Binder mutations against a Spirochaetota NlpC/P60 domain-containing protein

Target: MKHCASKSTLLFVFLLSCVSNSGSYQDTWRNGWYYNKGDRMKIVRTAKRHLGVRYRNGGSSPDGFDCSGYVMYVYKRNGVLLPRTVKSQYYAGKKISFGTARPGDLIFFKITKKRYSHVGIYVGDGRFIHAPRTGKRVSYADMDKPYWKKRYIGAVTFMQGNRL

Starting binder: GNDDSFEDPEELLDVLFNKARQEPGPEEALAEARRFARDFGYSDAQIAALIYLLIKRIEREMRRAQQ

Computed backbone of the complex, before any changes:
């Protein structure tokens, strides 16, 4: 094998993957690390719990959200730490087609000159919840409305990698 | 591509951290992080530096999770 890892990397992987009678690293990895398998309903429930919260640029708490701050907060409440920005959330997830999106998955739009400028949480039946913009509140929107359909750029999931 | 880089190195680390935690174990996590960074166009030297920082981030977060 060509040398792709430093000594520190090999030692780190060896220490974390060593068979440990304590099981602490493997247990920590699985219990607090491995992302959620089938908690889609908890994500959707949390998303709905924050309907009506005002939009706030830079906001990431129930005091006010921007679009990616809302997503980050909902996922954090369910044990999944997402990156802060729309672009990083898009790249952090596994890309999926809209036809395979399930409730809890993320959908992305271009609403400014920046390609990765908006994100919402899909909730099924062609609808998503998002923090839309200044002066508005966390609310439902429809993928079938021309405004959103025209601006759709992709979907990602954080939940498909948990199959056995 | 002119939109393919991340503005902030910490933003890229957040992406790599999220990709890592979607894997069933640490070996798979580091392999996926390397694959992503290589496909995204980073050099071997840049990838080595990113992996070192990722390991430090993982160690910190695992200590925090054991509290």
């Amino acid at each position: 094998m060509k040398h792709c890892a430093s000594k520190s990397t090999l030692l780190f992987v060896f220490l974390l993957s060593c068979v440990s009678n304590s099981g602490s690293y493997q247990d920590t990895w699985r219990n607090g690390w491995y992302y959620n398998k089938g908690d889609r309903m908890k994500i959707v429930r949390t998303a709905k719990r924050h309907l009506g919260v005002r939009y706030r640029n830079g906001g990431s708490s129930p005091d006010g959200f921007d679009c990616s701050g809302y997503v980050m907060y909902v996922y954090k409440r369910n044990g999944v730490l997402l990156p802060r920005t729309v672009k990083s959330q898009y790249y952090a997830g596994k890309k999926i087609s809209f036809g395979t999106a399930r409730p809890g998955d993320l959908i992305f739009f271009k609403i400014t000159k920046k390609r990765y400028s908006h994100v919402g949480i899909y909730v099924g039946d062609g609808r998503f919840i998002h923090a839309p913009r200044t002066g508005k509140r966390v609310s439902y929107a429809d993928m079938d409305k021309p405004y959103w359909k025209k601006r759709y750029i992709g979907a990602v999931t954080f939940m498909q990698g948990n199959r056995l | 591509g002119n939109d393919d880089s991340f503005e902030d190195p910490e933003e890229l680390l957040d992406v790599l951290f999220n990709k890592a935690r979607q894997e069933p174990g640490p070996e798979e996590a580091l392999a996926e992080a390397r694959r992503f960074a290589r496909d995204f166009g980073y050099s071997d030297a840049q990838i080595a530096a990113l992996i070192y920082l990722l390991i430090k981030r993982i160690e910190r977060e695992m200590r925090r999770a054991q509290q």

All structures here are computed, so every effect on binding is a prediction rather than a measurement.

Is the binder mutant E11L, D14E, V15I, R34Q bad news for binding?

Result: Yes, predicted binding suffers badly, and the mutant cannot be placed reliably. In the starting helix 1, E11 hydrogen-bonds to target T85, D14 touches target P83, and V15 rests against target S88, Y91 and A92. R34 has no stable partner. Leucine cannot make glutamate's hydrogen bond, though any of these mutations could contribute.

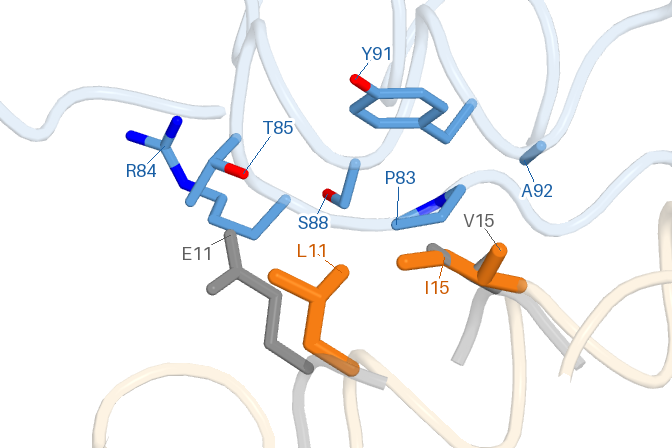
V15I and E11L overlaid on the earlier pose near target T85, S88 and Y91, with old side chains gray, new ones orange and target residues blue. Each close-up shows one of several predicted models, with close polar atoms joined by dashes; only those that persist from model to model count as bonds in the text.

Which direction does binding move with E59D and E61R?

Result: Predicted binding stays about flat. In binder helix 3, D59 only grazes target Y25, while R61 lies against target W33, which E61 merely brushed. Arginine can suit an aromatic face, but the pair is not kept.

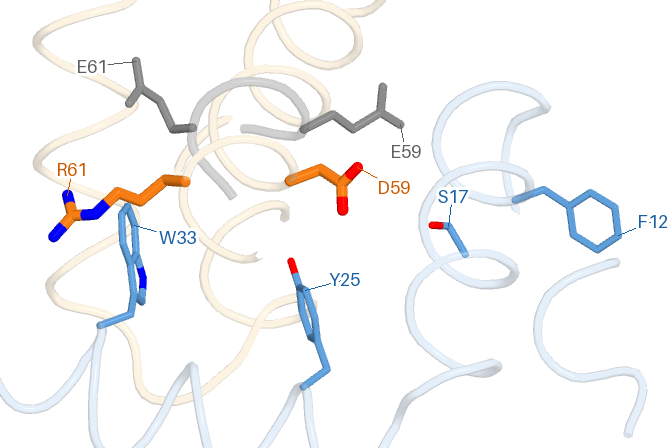
E59D and E61R near target Y25 and W33.

Would ordering I55F give me a better binder?

Result: No, an equivalent one is predicted. I55, in binder helix 3, has no lasting contact, whereas phenylalanine reaches target F12, L15 and L16. The hydrophobic match looks sensible, and the contacts do not explain why it brings no gain.

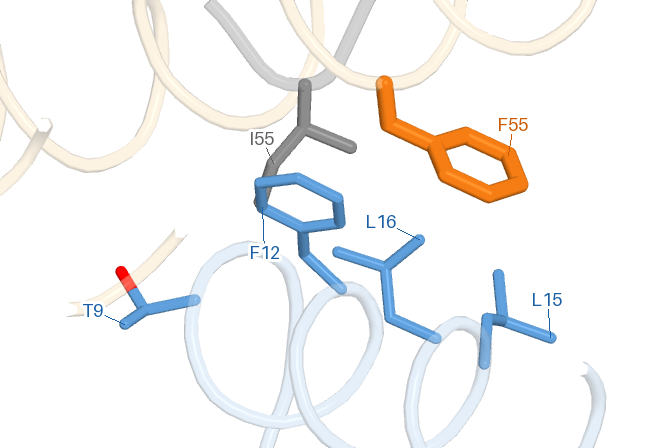
I55F beside target F12, L15 and L16.

Do E11R, N18M, L30D and I51E together help or hurt binding?

Result: They hurt predicted binding severely, leaving no trustworthy pose. The mutant reverses the charge at binder E11 and removes N18's hydrogen bond to the backbone of target L81. L30 and I51 have no regular target partners, so charges there may instead disturb the binder's fold.

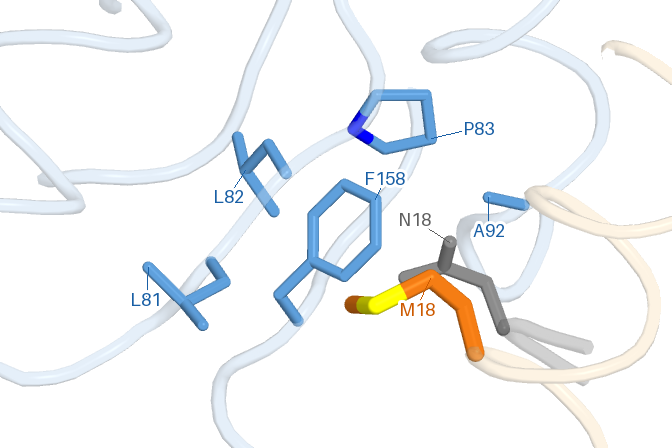
N18M near target L81, L82, P83 and A92.

Does the pair P26Y and E27R improve binding, or is it a liability?

Result: Neither; it is predicted to be neutral. In binder helix 2, tyrosine keeps proline's contact with target W29 and adds target Y25 and Q26, which R27 also skims. The pose shifts, so the larger ring may rearrange the interface more than reinforce it.

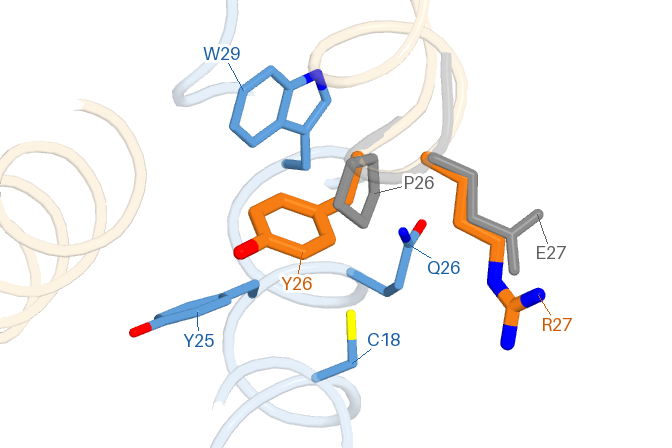
P26Y and E27R near target Y25, Q26 and W29, with the old binder overlaid on the new pose.

After F17V, R21I, Q22I and I55M, does binding go down?

Result: Yes, predicted binding falls steeply, and no dependable pose emerges. Binder F17 and R21 originally lean on target W33. R21 also hydrogen-bonds to the backbone of target W33 and G79, and Q22 to that of A92. Valine and isoleucine lack that reach and polarity, and crowding these branched residues into helix 1 may also weaken it.

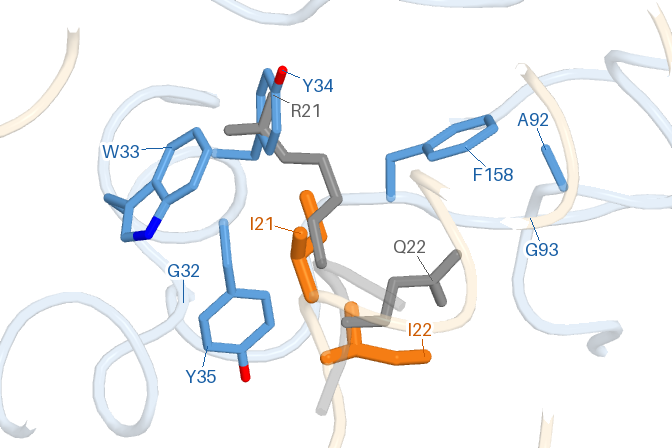
R21I and Q22I near target W33, Y34 and A92.

Is E11T, A20F, Q22F, F36V bad news for binding?

Result: Yes, predicted binding is far weaker, with no credible placement. The mutant alters the binder's hydrogen-bonding E11 and Q22 and shrinks F36, which sits against target Y91. It also puts a ring where A20 just reaches target W29 and W33. Lost bonds and crowding are both plausible causes.

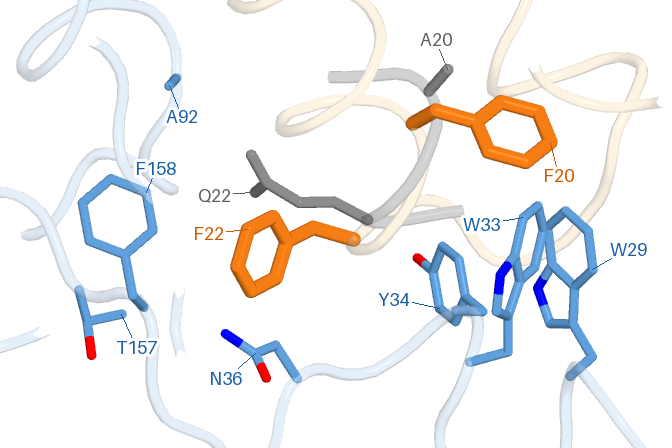
Q22F and A20F near target W29, W33 and A92.

Which way does binding move with E11R, R21N, E27P and L30N?

Result: Sharply downward in the prediction, with the pose unresolved. Binder E11 loses its acid, and N21 may be too short for arginine's backbone bonds. E27 and L30 lack firm target contacts, but proline and asparagine could unsettle helix 2.

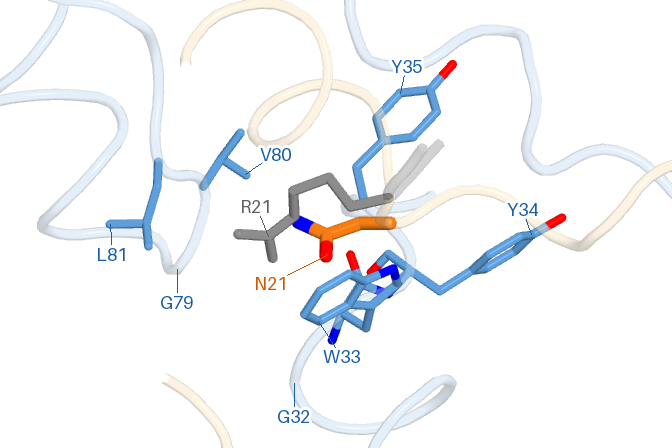
R21N overlaid on the earlier pose near target W33, G79 and L81.

Would ordering N18I give me a better binder?

Result: Yes, a better binder is predicted, and it becomes the best design so far. Isoleucine gives up asparagine's bond to the backbone of target L81 but nestles among target L81, L82, P83 and A92. This largely nonpolar patch seems to value hydrophobic bulk above that bond. Binder E11 also gains a hydrogen bond to target S88.

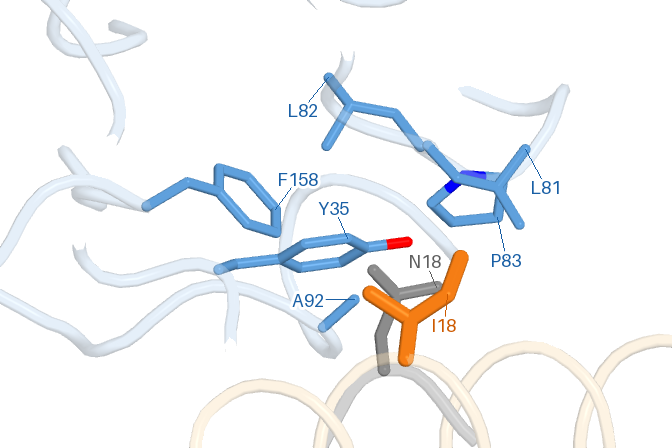
N18I among target L81, L82, P83 and A92.

Do K19R and F40R help or hurt binding?

Result: Neither, according to the prediction, so they are set aside. Like lysine, binder R19 hydrogen-bonds to the backbone of target Y91 and touches A92. Binder R40 takes over phenylalanine's contact with Y91. Preserved contacts fit the unchanged outcome.

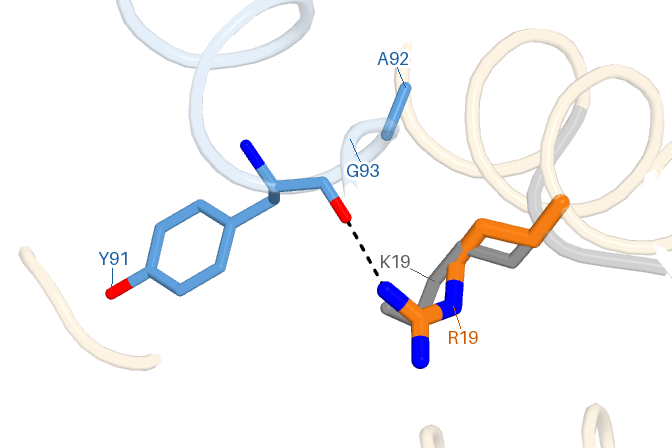
K19R beside target Y91, A92 and G93.

Does Q22R improve binding, or is it a liability?

Result: Here it is a predicted liability. At the end of binder helix 1, arginine keeps the bond to target A92's backbone but trades contact with target F158 for Y35 and G93. Binder D3 also leaves target Y116. These shifts do not clearly explain the loss.

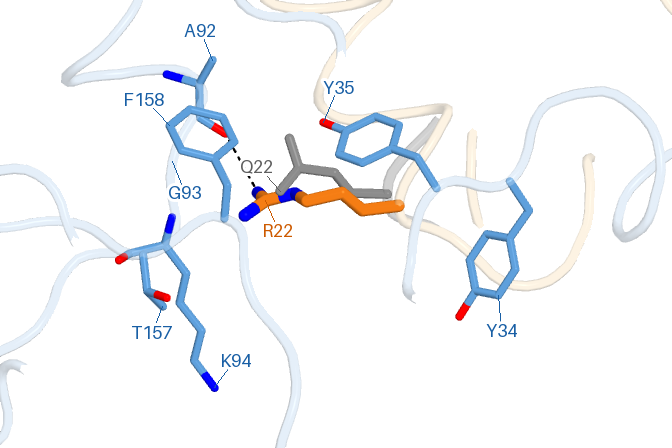
Q22R near target Y35, A92, G93 and F158.

After E11M, P24Y, E27M and A65P, does binding go down?

Result: Yes, predicted binding drops a long way. Binder M11 only brushes target T85 and S88, where glutamate made hydrogen bonds. Binder Y24 swaps a backbone bond to target W29 for one to Q26 and meets R30 and Y34, while M27 and P65 hold no contact. Every mutant lacking E11 has fared badly, which suggests it matters, although it never changes alone.

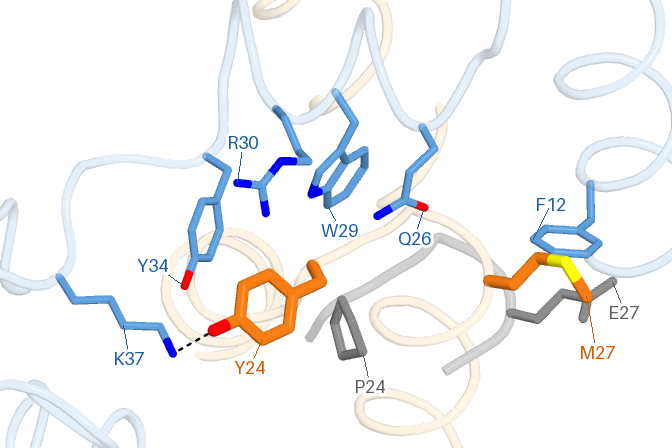
P24Y and E27M near target Q26, W29, R30 and Y34.

Are K19R and E23Q bad news for binding?

Result: No, predicted binding rises, and both join N18I in the best design so far. Binder R19 repeats lysine's contacts. In the loop after helix 1, Q23 keeps its backbone bond to target W29 but loses glutamate's salt bridge with target K94. Binder F17 and R21 now reach target L81, and E27 reaches V13. A better overall fit may outweigh the lost bridge, but neither mutation is tested alone.

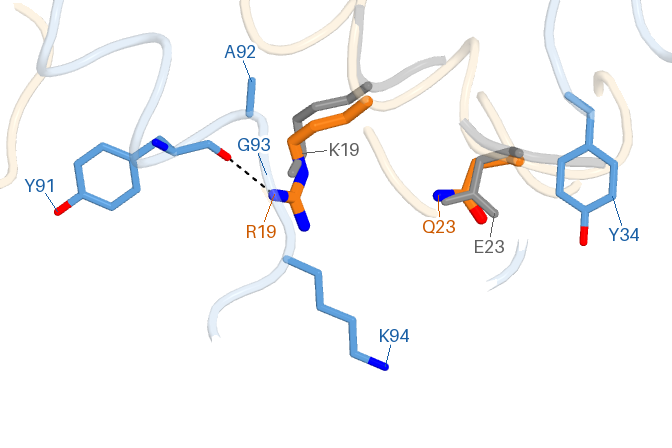
K19R and E23Q near target Y91, A92 and K94.

Which direction does binding move with D14L, R21M, Q22R and Q23N?

Result: Upward in the prediction, so all are carried into the best design so far. Binder L14 covers target L81 and P83, a nonpolar surface that aspartate hardly reached. M21 moves from arginine's partners, target W33 and L81, to W29. R22 keeps the bond to target A92 and lies along K94, and N23 keeps the backbone bond to W29. Binder E11 adds a bond to target R84's backbone. Q22R alone was unfavorable, so its companions may either offset it or change its setting.

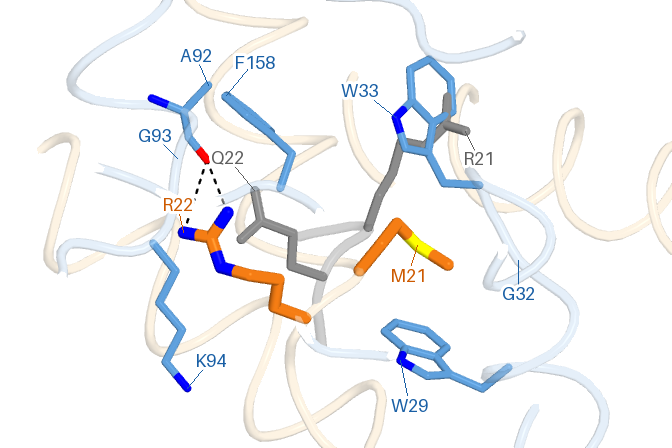
Q22R and R21M near target W29, W33, A92 and K94.

Would ordering N23Q with F40R give me a better binder?

Result: No, an equivalent one is expected. Binder position 23 bonds to target W29 through its backbone, which either amide side chain allows. Arginine at binder position 40 again replaces phenylalanine against target Y91.

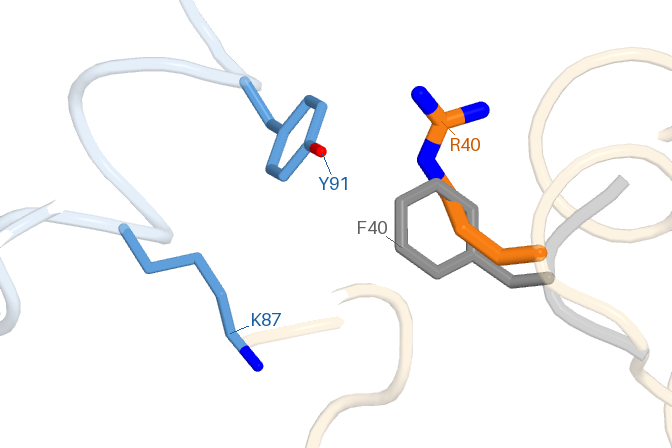
F40R near target K87 and Y91.

Does L30D help or hurt binding?

Result: It hurts predicted binding. In the best design so far, binder L30 lies against target F12. Aspartate still touches that ring, but a charged group is probably a poor partner for it and may destabilize helix 2 as well.

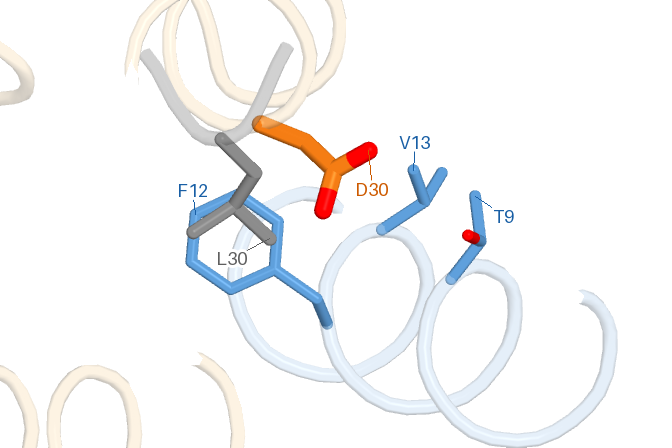
L30D near target T9, F12 and V13.

Does the pair F6H and Q66S improve binding, or is it a liability?

Result: It is a predicted liability. F6, in the binder's opening loop, fits against target K87, S88 and Y91, while Q66, near the other end, hydrogen-bonds to target T28. The more polar histidine and shorter serine both lose their contacts, so either could be responsible.

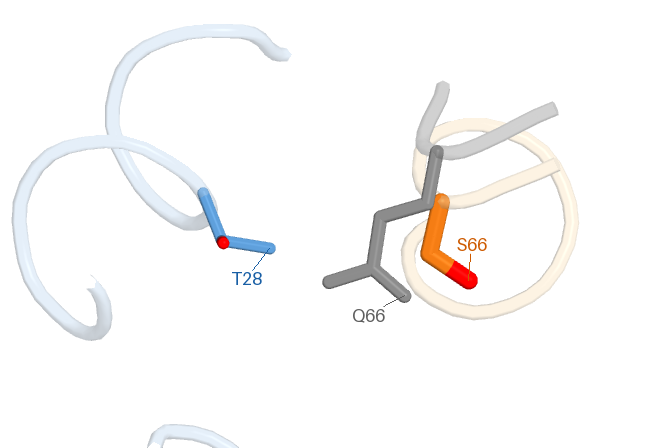
Q66S beside target T28.

The best design overall carries D14L, N18I, K19R, R21M, Q22R and E23N. It is predicted to bind far better than the start, with a confidently modeled interface.

Final binder: GNDDSFEDPEELLLVLFIRAMRNPGPEEALAEARRFARDFGYSDAQIAALIYLLIKRIEREMRRAQQ

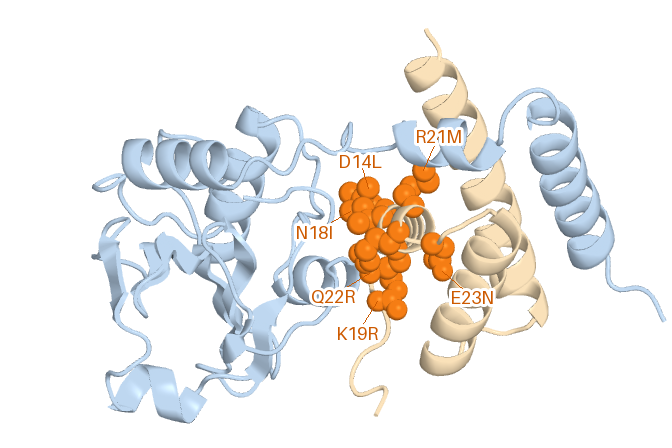
The final complex, with the target pale blue, the binder pale orange and side chains that differ from the start as orange spheres.

For this target, the predictions favor a binder whose helix 1 brings hydrophobic side chains to the patch around target L81, P83 and A92. Binder I18 has the clearest support, with L14 and V15 nearby. The favored polar partners are binder E11, bonding to target R84, T85 and S88, and long hydrogen-bond donors at binder positions 19 and 22 for the backbone of target Y91 and A92.

Around that core, the favored design sets binder F6 and F36 against target Y91, and F17, M21 and M62 against target W33 or W29. Binder L30 covers target F12, and Q66 reaches target T28. Binder position 40 tolerates phenylalanine or arginine, and position 23 either amide.

The predictions argue against aspartate at binder position 30, Q22R on its own, and giving up F6 and Q66 together. Replacing E11 also looks risky, though that evidence comes only from combined mutations. Larger rings at binder positions 26 or 55 add contacts without a predicted benefit.